# Design review: a nanobody against a rosid lipid-transfer protein

## The starting design

The target is a non-specific lipid-transfer protein from rosids, and the binder is a nanobody (VHH). Every structure here is a computed model, and every binding outcome is a prediction from such models, not a measurement.

Target sequence: MGRSGKAKVGLMMLLLTVSMLLPRHRVGAAITCEQVTYLLIPCISYGVFGGTVAPSCCTGIKTLDAAAKTTEDRRKKCNCIKEGAAKIPGLNYDRVNEIPAKCGTTCPYKVTPDVDCSKVN

Starting nanobody: QVQLVESGGGLVQPGGSLRLSCAASGREGSFFFILINAWFRQAPGQGLEAVATILLADGTTYYADSVKGRFTISRDNSKNTLYLQMNSLRAEDTAVYYCAALVFLPGLSSYWGQGTLVTVSS

Predicted starting complex, target first:
Amino acid sequence: MGRSGKAKVGLMMLLLTVSMLLPRHRVGAAITCEQVTYLLIPCISYGVFGGTVAPSCCTGIKTLDAAAKTTEDRRKKCNCIKEGAAKIPGLNYDRVNEIPAKCGTTCPYKVTPDVDCSKVN
Amino acid sequence: QVQLVESGGGLVQPGGSLRLSCAASGREGSFFFILINAWFRQAPGQGLEAVATILLADGTTYYADSVKGRFTISRDNSKNTLYLQMNSLRAEDTAVYYCAALVFLPGLSSYWGQGTLVTVSS
């Protein structure tokens, strides 16, 4: 293999540009509040009533956590949760914050009416 | 938009039963049942209390402790209708009952019915 350095650099640039042109359709590549809401709707009733966390709530959280791979994704998720929670009459934020542990996961921030999602990494 | 209309309220004696209905109609009527469907109530001089919810995704139901075992939430997809069966009614169940389709997206508002009065008294 006696390829010149210019040809090697050109191939690397082509591979980078092709990679950037391929559809990047991972779950949450552009996390939207519609997606966050859809996945977390099953969790809301526990926040309001307590009792047992629905299995679909835990599935939704895990799916969303797996999709939120970048800081931008995790900040968007945080903002969507913050804004959505504010619309739920009777929501108990202490119960909301119990949910990750009850589903066997962790959340590095507390969901509160005034959480600063710009500090989420 | 979605219109929610409650019916089935009235005067009933303690220990009696009522069934409330909430019919969803309008351009997005079938969309109503993708959201959280819930019953709320407001007793005279009291704040709004969440009574029951039903999750479309897996059919899970939730109830306030004050009504658990006495009230049953259900829905009929063919009629776009949410129900609340209220058994063993007590005076403290007296309230205006509202159905709701809760929306948790920025820039959108939840849908509420106008309310139906339930009075439980001798």

Numbering is sequential along each chain and follows no antibody scheme.

The nanobody sits against a largely helical face. From CDR3, Phe104 and Leu105 cover a patch around target Thr37, while the backbones of binder Leu105 and Leu108 hydrogen-bond to target Lys87. Ile36 of CDR1 meets target Ile41 and Ile44. Binder Ala50, Thr53, Tyr62 and Ala64 surround target Phe49, and framework residues Phe40 and Trp112 rest on target Pro89.

Each round alters the best design so far, and its substitutions are carried forward only if the prediction improves.

## The CDR2 and CDR3 contacts

Round 1 tries Y62W+F104L. Binder Tyr62 lies against target Ser45 and Phe49 and hydrogen-bonds to the target backbone at Thr52 and Ala54. Binder Phe104 touches target Thr37, Ile41, Ile44, Lys87 and Ile88. The pair is predicted to weaken binding. No reliable pose emerges, and the effects of the larger ring at 62 and the smaller side chain at 104 cannot be separated here.

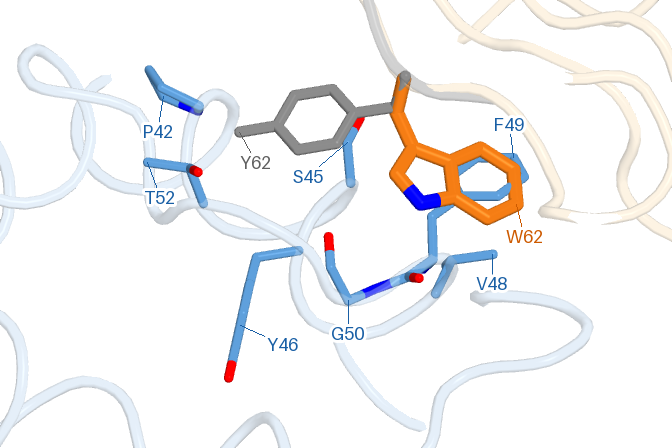
Y62W is overlaid on the earlier pose near target Ser45, Phe49 and Thr52, with the old side chain gray, the new one orange and target residues blue. Here and below, any dashes link polar atoms that lie close in one sampled model; the text goes by what most predictions agree on, which may be fewer bonds.

Round 2 combines T53N+F104E. Binder Thr53 hydrogen-bonds to target Ser45 and touches Phe49, while binder Phe104 occupies its mostly hydrophobic patch. In the model, the pair appears to leave binding about unchanged, so it is not kept. Asn53 preserves both contacts. Glu104 gives up the ring's packing and lies near the like charge of target Glu34, and the pose shifts, costing binder Leu105 and Pro106 some contacts. These losses do not explain the even result.

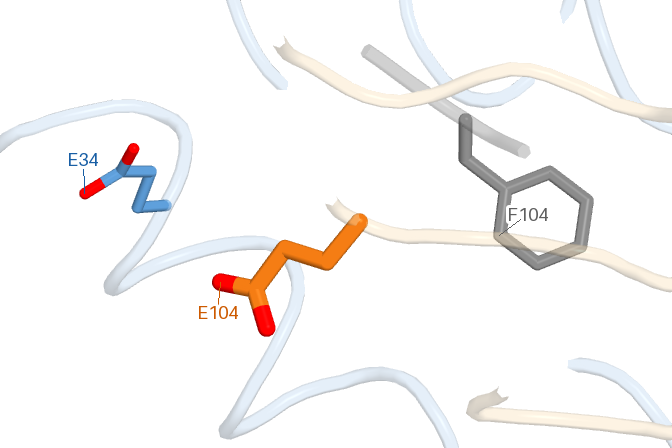
F104E is shown near target Glu34, with the old binder overlaid on the new pose.

Round 3 makes S110T, at a CDR3 serine with no consistent target contact. The binder is then expected to hold on more loosely than the best design so far. Its placement is uncertain, and contacts offer no explanation, though a branched side chain might disturb the loop.

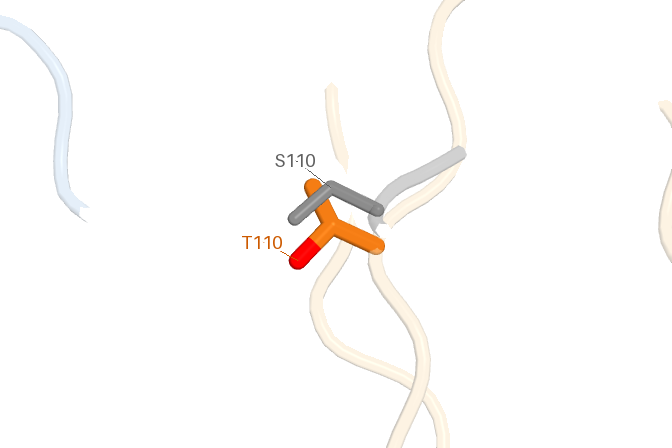
S110T is overlaid on the earlier pose, with no target residue near enough to draw.

Round 4 tests D58R, replacing a CDR2 aspartate that hydrogen-bonds to target Ser56. The substitution weakens predicted binding. The complex is not modeled with confidence, but a long, positive arginine plausibly cannot replace a short hydrogen-bond acceptor.

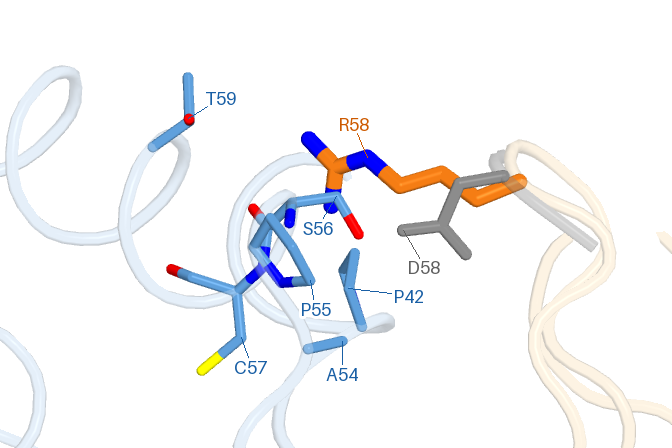
D58R is overlaid on the earlier pose near target Pro55, Ser56 and Thr59.

## Beside target Ser45 and Phe49

Round 5 applies Y62M to the tyrosine that touches these target residues and bonds to the nearby backbone. Modeled binding appears essentially unaffected. Met62 still meets Ser45 and Phe49, but the hydrogen bonds go, and binder Phe104 loses target Ile41. This suggests that those bonds bring little net benefit.

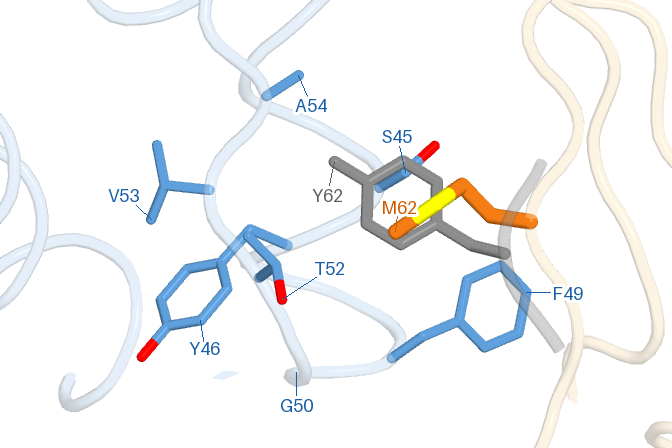
Y62M is shown with target Ser45, Phe49, Thr52 and Ala54.

Round 6, Y62F, removes only that tyrosine's hydrogen-bonding hydroxyl. The binder is predicted to hold on about as tightly as the best design so far, which remains the starting design. Phe62 gives the same contacts and losses as methionine, again implying that the hydroxyl is dispensable.

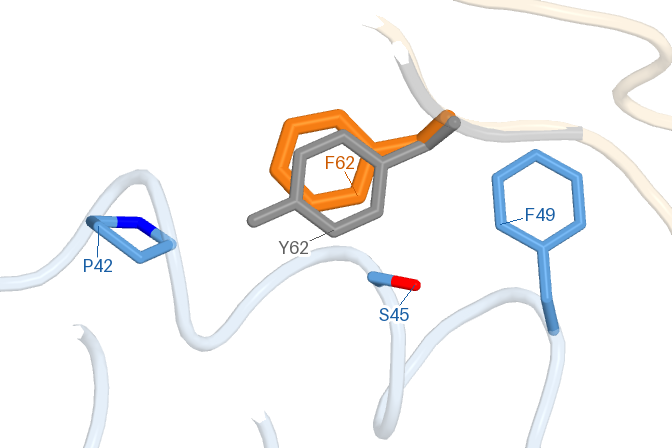
Y62F is shown with target Pro42, Ser45 and Phe49, with the old binder overlaid on the new pose.

## Along the target's helices

Round 7 makes F104Y+G107A in CDR3. Phe104 contacts the target patch around Ile41, Ile44 and Ile88, and Gly107 only grazes target Lys87. Together the substitutions are predicted to weaken binding, and they yield no dependable pose. Burying a hydroxyl or restricting a flexible glycine could each be costly, but neither is tested alone.

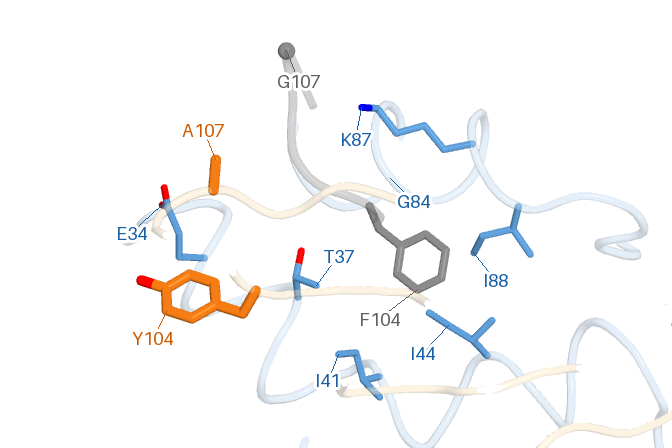
F104Y+G107A is overlaid on the earlier pose near target Thr37, Ile41, Lys87 and Ile88.

Round 8 tries L105Y. Binder Leu105 rests on target Cys33, Glu34 and Thr37, and its backbone bonds to target Lys87. When modeled, the substitution appears to impair binding. New contacts cannot be assigned reliably, but the tyrosine ring may fit poorly where leucine sits.

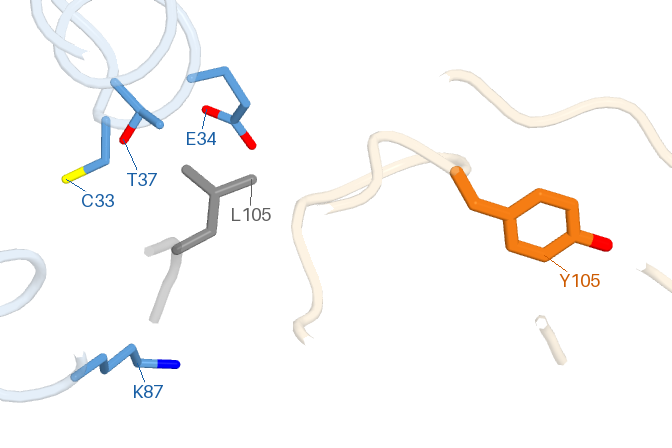
L105Y is overlaid on the earlier pose beside target Cys33, Glu34, Thr37 and Lys87.

Round 9 pairs L55F+Y62W in CDR2, where Leu55 touches target Pro42 and Tyr62 lies against target Ser45 and Phe49. The binder is expected to hold on far more loosely than the best design so far, and its pose is unresolved. Enlarging both residues may crowd the helix. Both rounds containing Trp62 fare worse, although neither isolates it.

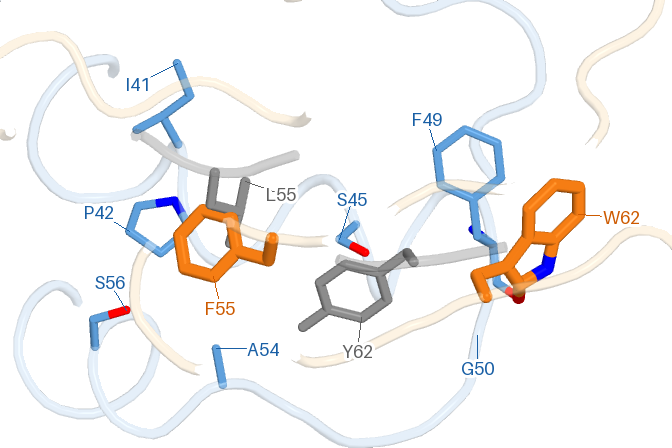
L55F+Y62W is shown with target Ile41, Pro42, Ser45 and Phe49.

Round 10 tests I36V+N37M in CDR1. Ile36 contacts target Ile41 and Ile44, while binder Asn37 has no stable partner on the target. The pair lowers predicted affinity and leaves the placement in doubt. Valine may shorten a useful hydrophobic contact, or methionine may disturb the loop.

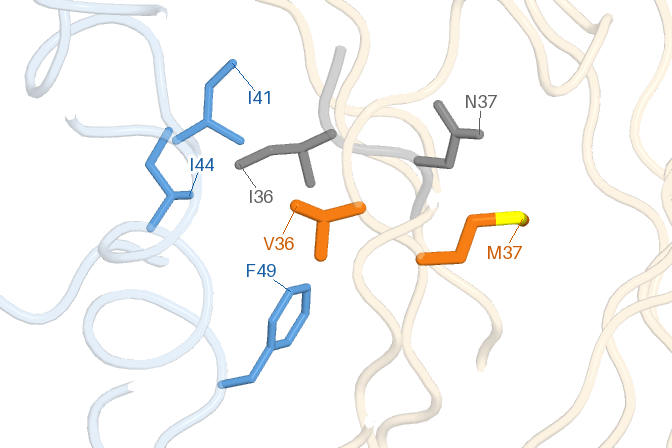
I36V+N37M is shown with target Ile41, Ile44 and Phe49.

Round 11, L105H, replaces the leucine that rests on target Cys33, Glu34 and Thr37. It appears to impair binding in the model, with no trustworthy pose. Taken with the tyrosine result, this suggests that the site prefers an aliphatic side chain to a ring bearing polar atoms.

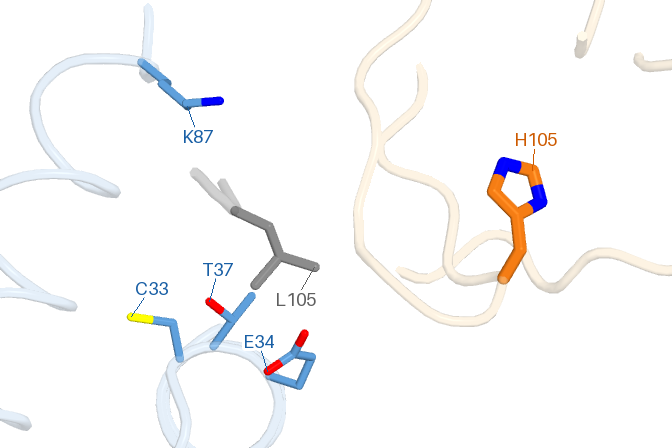
L105H is overlaid on the earlier pose beside target Cys33, Glu34, Thr37 and Lys87.

Round 12 makes Y62G, removing the side chain that touches target Ser45 and Phe49 and bonds to the backbone of target Thr52 and Ala54. The binder is predicted to hold on far more tightly than the best design so far, and Y62G is carried forward. Gly62 scarcely reaches Ser45 or Phe49, and binder Thr53 loses its hydrogen bond to Ser45, so contacts do not explain the gain. Removing bulk may let the surfaces settle together, or glycine may free the backbone. Either reading fits the neutral methionine and phenylalanine and the poorer tryptophan variants.

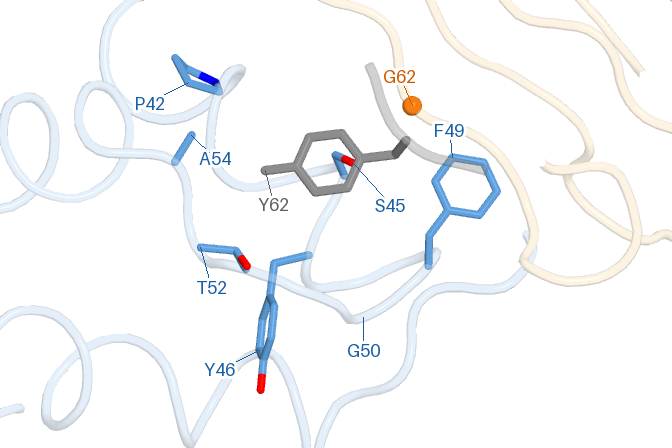
Y62G is shown with target Ser45, Phe49, Thr52 and Ala54.

Round 13 tries F104L on the Gly62 design, where binder Phe104 touches target Thr37, Ile41, Ile44 and Ile88. The substitution strengthens predicted binding and is kept. Leu104 retains only Thr37 and Ile88. Binder Pro106 gains target Glu83, while binder Leu55 loses target Pro42. The smaller side chain may let CDR3 seat better. The loss in round 1 therefore probably reflects Trp62, or a benefit of Leu104 that depends on Gly62.

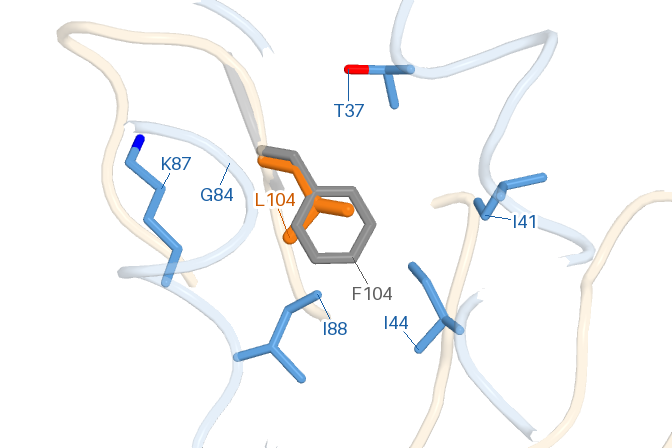
F104L is shown with target Thr37, Ile41, Ile44 and Ile88.

## Loop positions around the central patch

Round 14 combines L35E+A57R. Leu35 in CDR1 touches target Ile41, and Ala57 in CDR2 makes no lasting contact. The modeled pair appears to enhance binding, and both are carried forward. Glu35 only brushes Ile41, whereas Arg57 lies along target Tyr38 and Pro42 and hydrogen-bonds to the Tyr38 backbone. Arginine's long chain and donor-rich tip suit such a site, but the gain belongs to the pair.

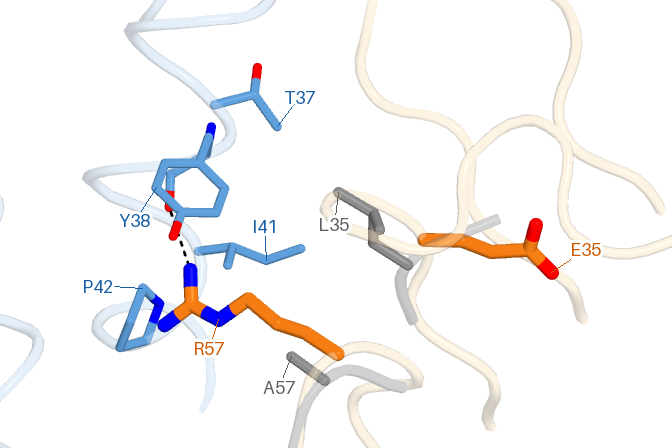
L35E+A57R is shown with target Thr37, Tyr38, Ile41 and Pro42.

Round 15 makes P106G+S109E in CDR3. Pro106 rests on target Cys33 and Glu83, while Ser109 has no regular target contact. The binder is expected to hold on more loosely than the best design so far, so the pair is dropped. Gly106 only skims target Glu34, and Glu109 finds no steady partner. The pose shifts: binder Leu104 trades target Ile88 for Glu34 and Tyr38, binder Leu55 moves from target Ile41 to Pro42, and binder Val103 loses its backbone bond to target Lys87. Proline may brace the loop, though the added charge could also matter.

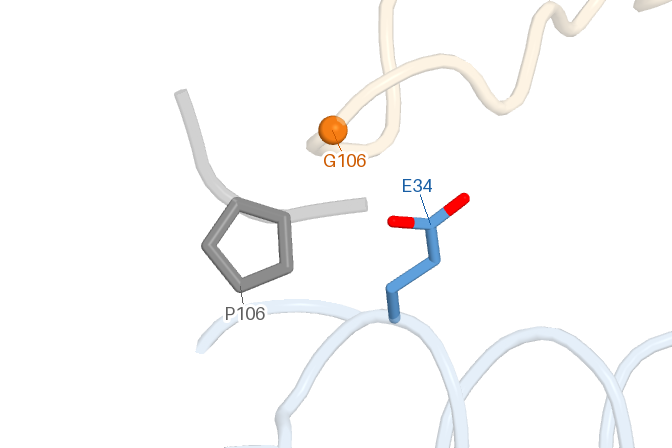
P106G is shown near target Glu34, with the old binder overlaid on the new pose.

## The assembled interface

The overall best design comes from round 14 and carries L35E+A57R+Y62G+F104L. It is predicted to bind far better than the start, and its interface is modeled with confidence.

Final nanobody: QVQLVESGGGLVQPGGSLRLSCAASGREGSFFFIEINAWFRQAPGQGLEAVATILLRDGTTGYADSVKGRFTISRDNSKNTLYLQMNSLRAEDTAVYYCAALVLLPGLSSYWGQGTLVTVSS

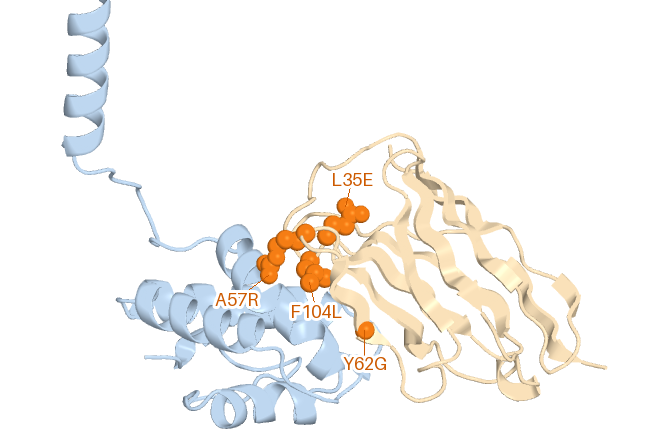
The final complex shows the target in pale blue and the binder in pale orange, with side chains that differ from the start as orange spheres.

## What this target wants

The predictions favor hydrophobic coverage of the helical face. Binder Phe33, Ile34, Ile36 and Leu55 together cover target Thr37, Tyr38, Ile41 and Ile44. Small binder residues at 50, 53 and 64 meet target Phe49, and framework Phe40, Leu48 and Trp112 gather around target Pro89. Glycine is clearly the best residue tried at binder position 62. Arginine at 57, reaching target Tyr38, is favored together with glutamate at 35.

In CDR3, the models favor leucines at 104 and 105 and probably proline at 106, with the backbone at 103, 105 and 108 placed to hydrogen-bond to target Lys87.

They disfavor tyrosine or histidine at binder position 105, arginine at 58 and threonine at 110. Added bulk at 55 and 62, F104Y+G107A, I36V+N37M and P106G+S109E also look best avoided, though that evidence comes only from pairs. On this surface, fit appears to matter more than the number of contacts a side chain makes.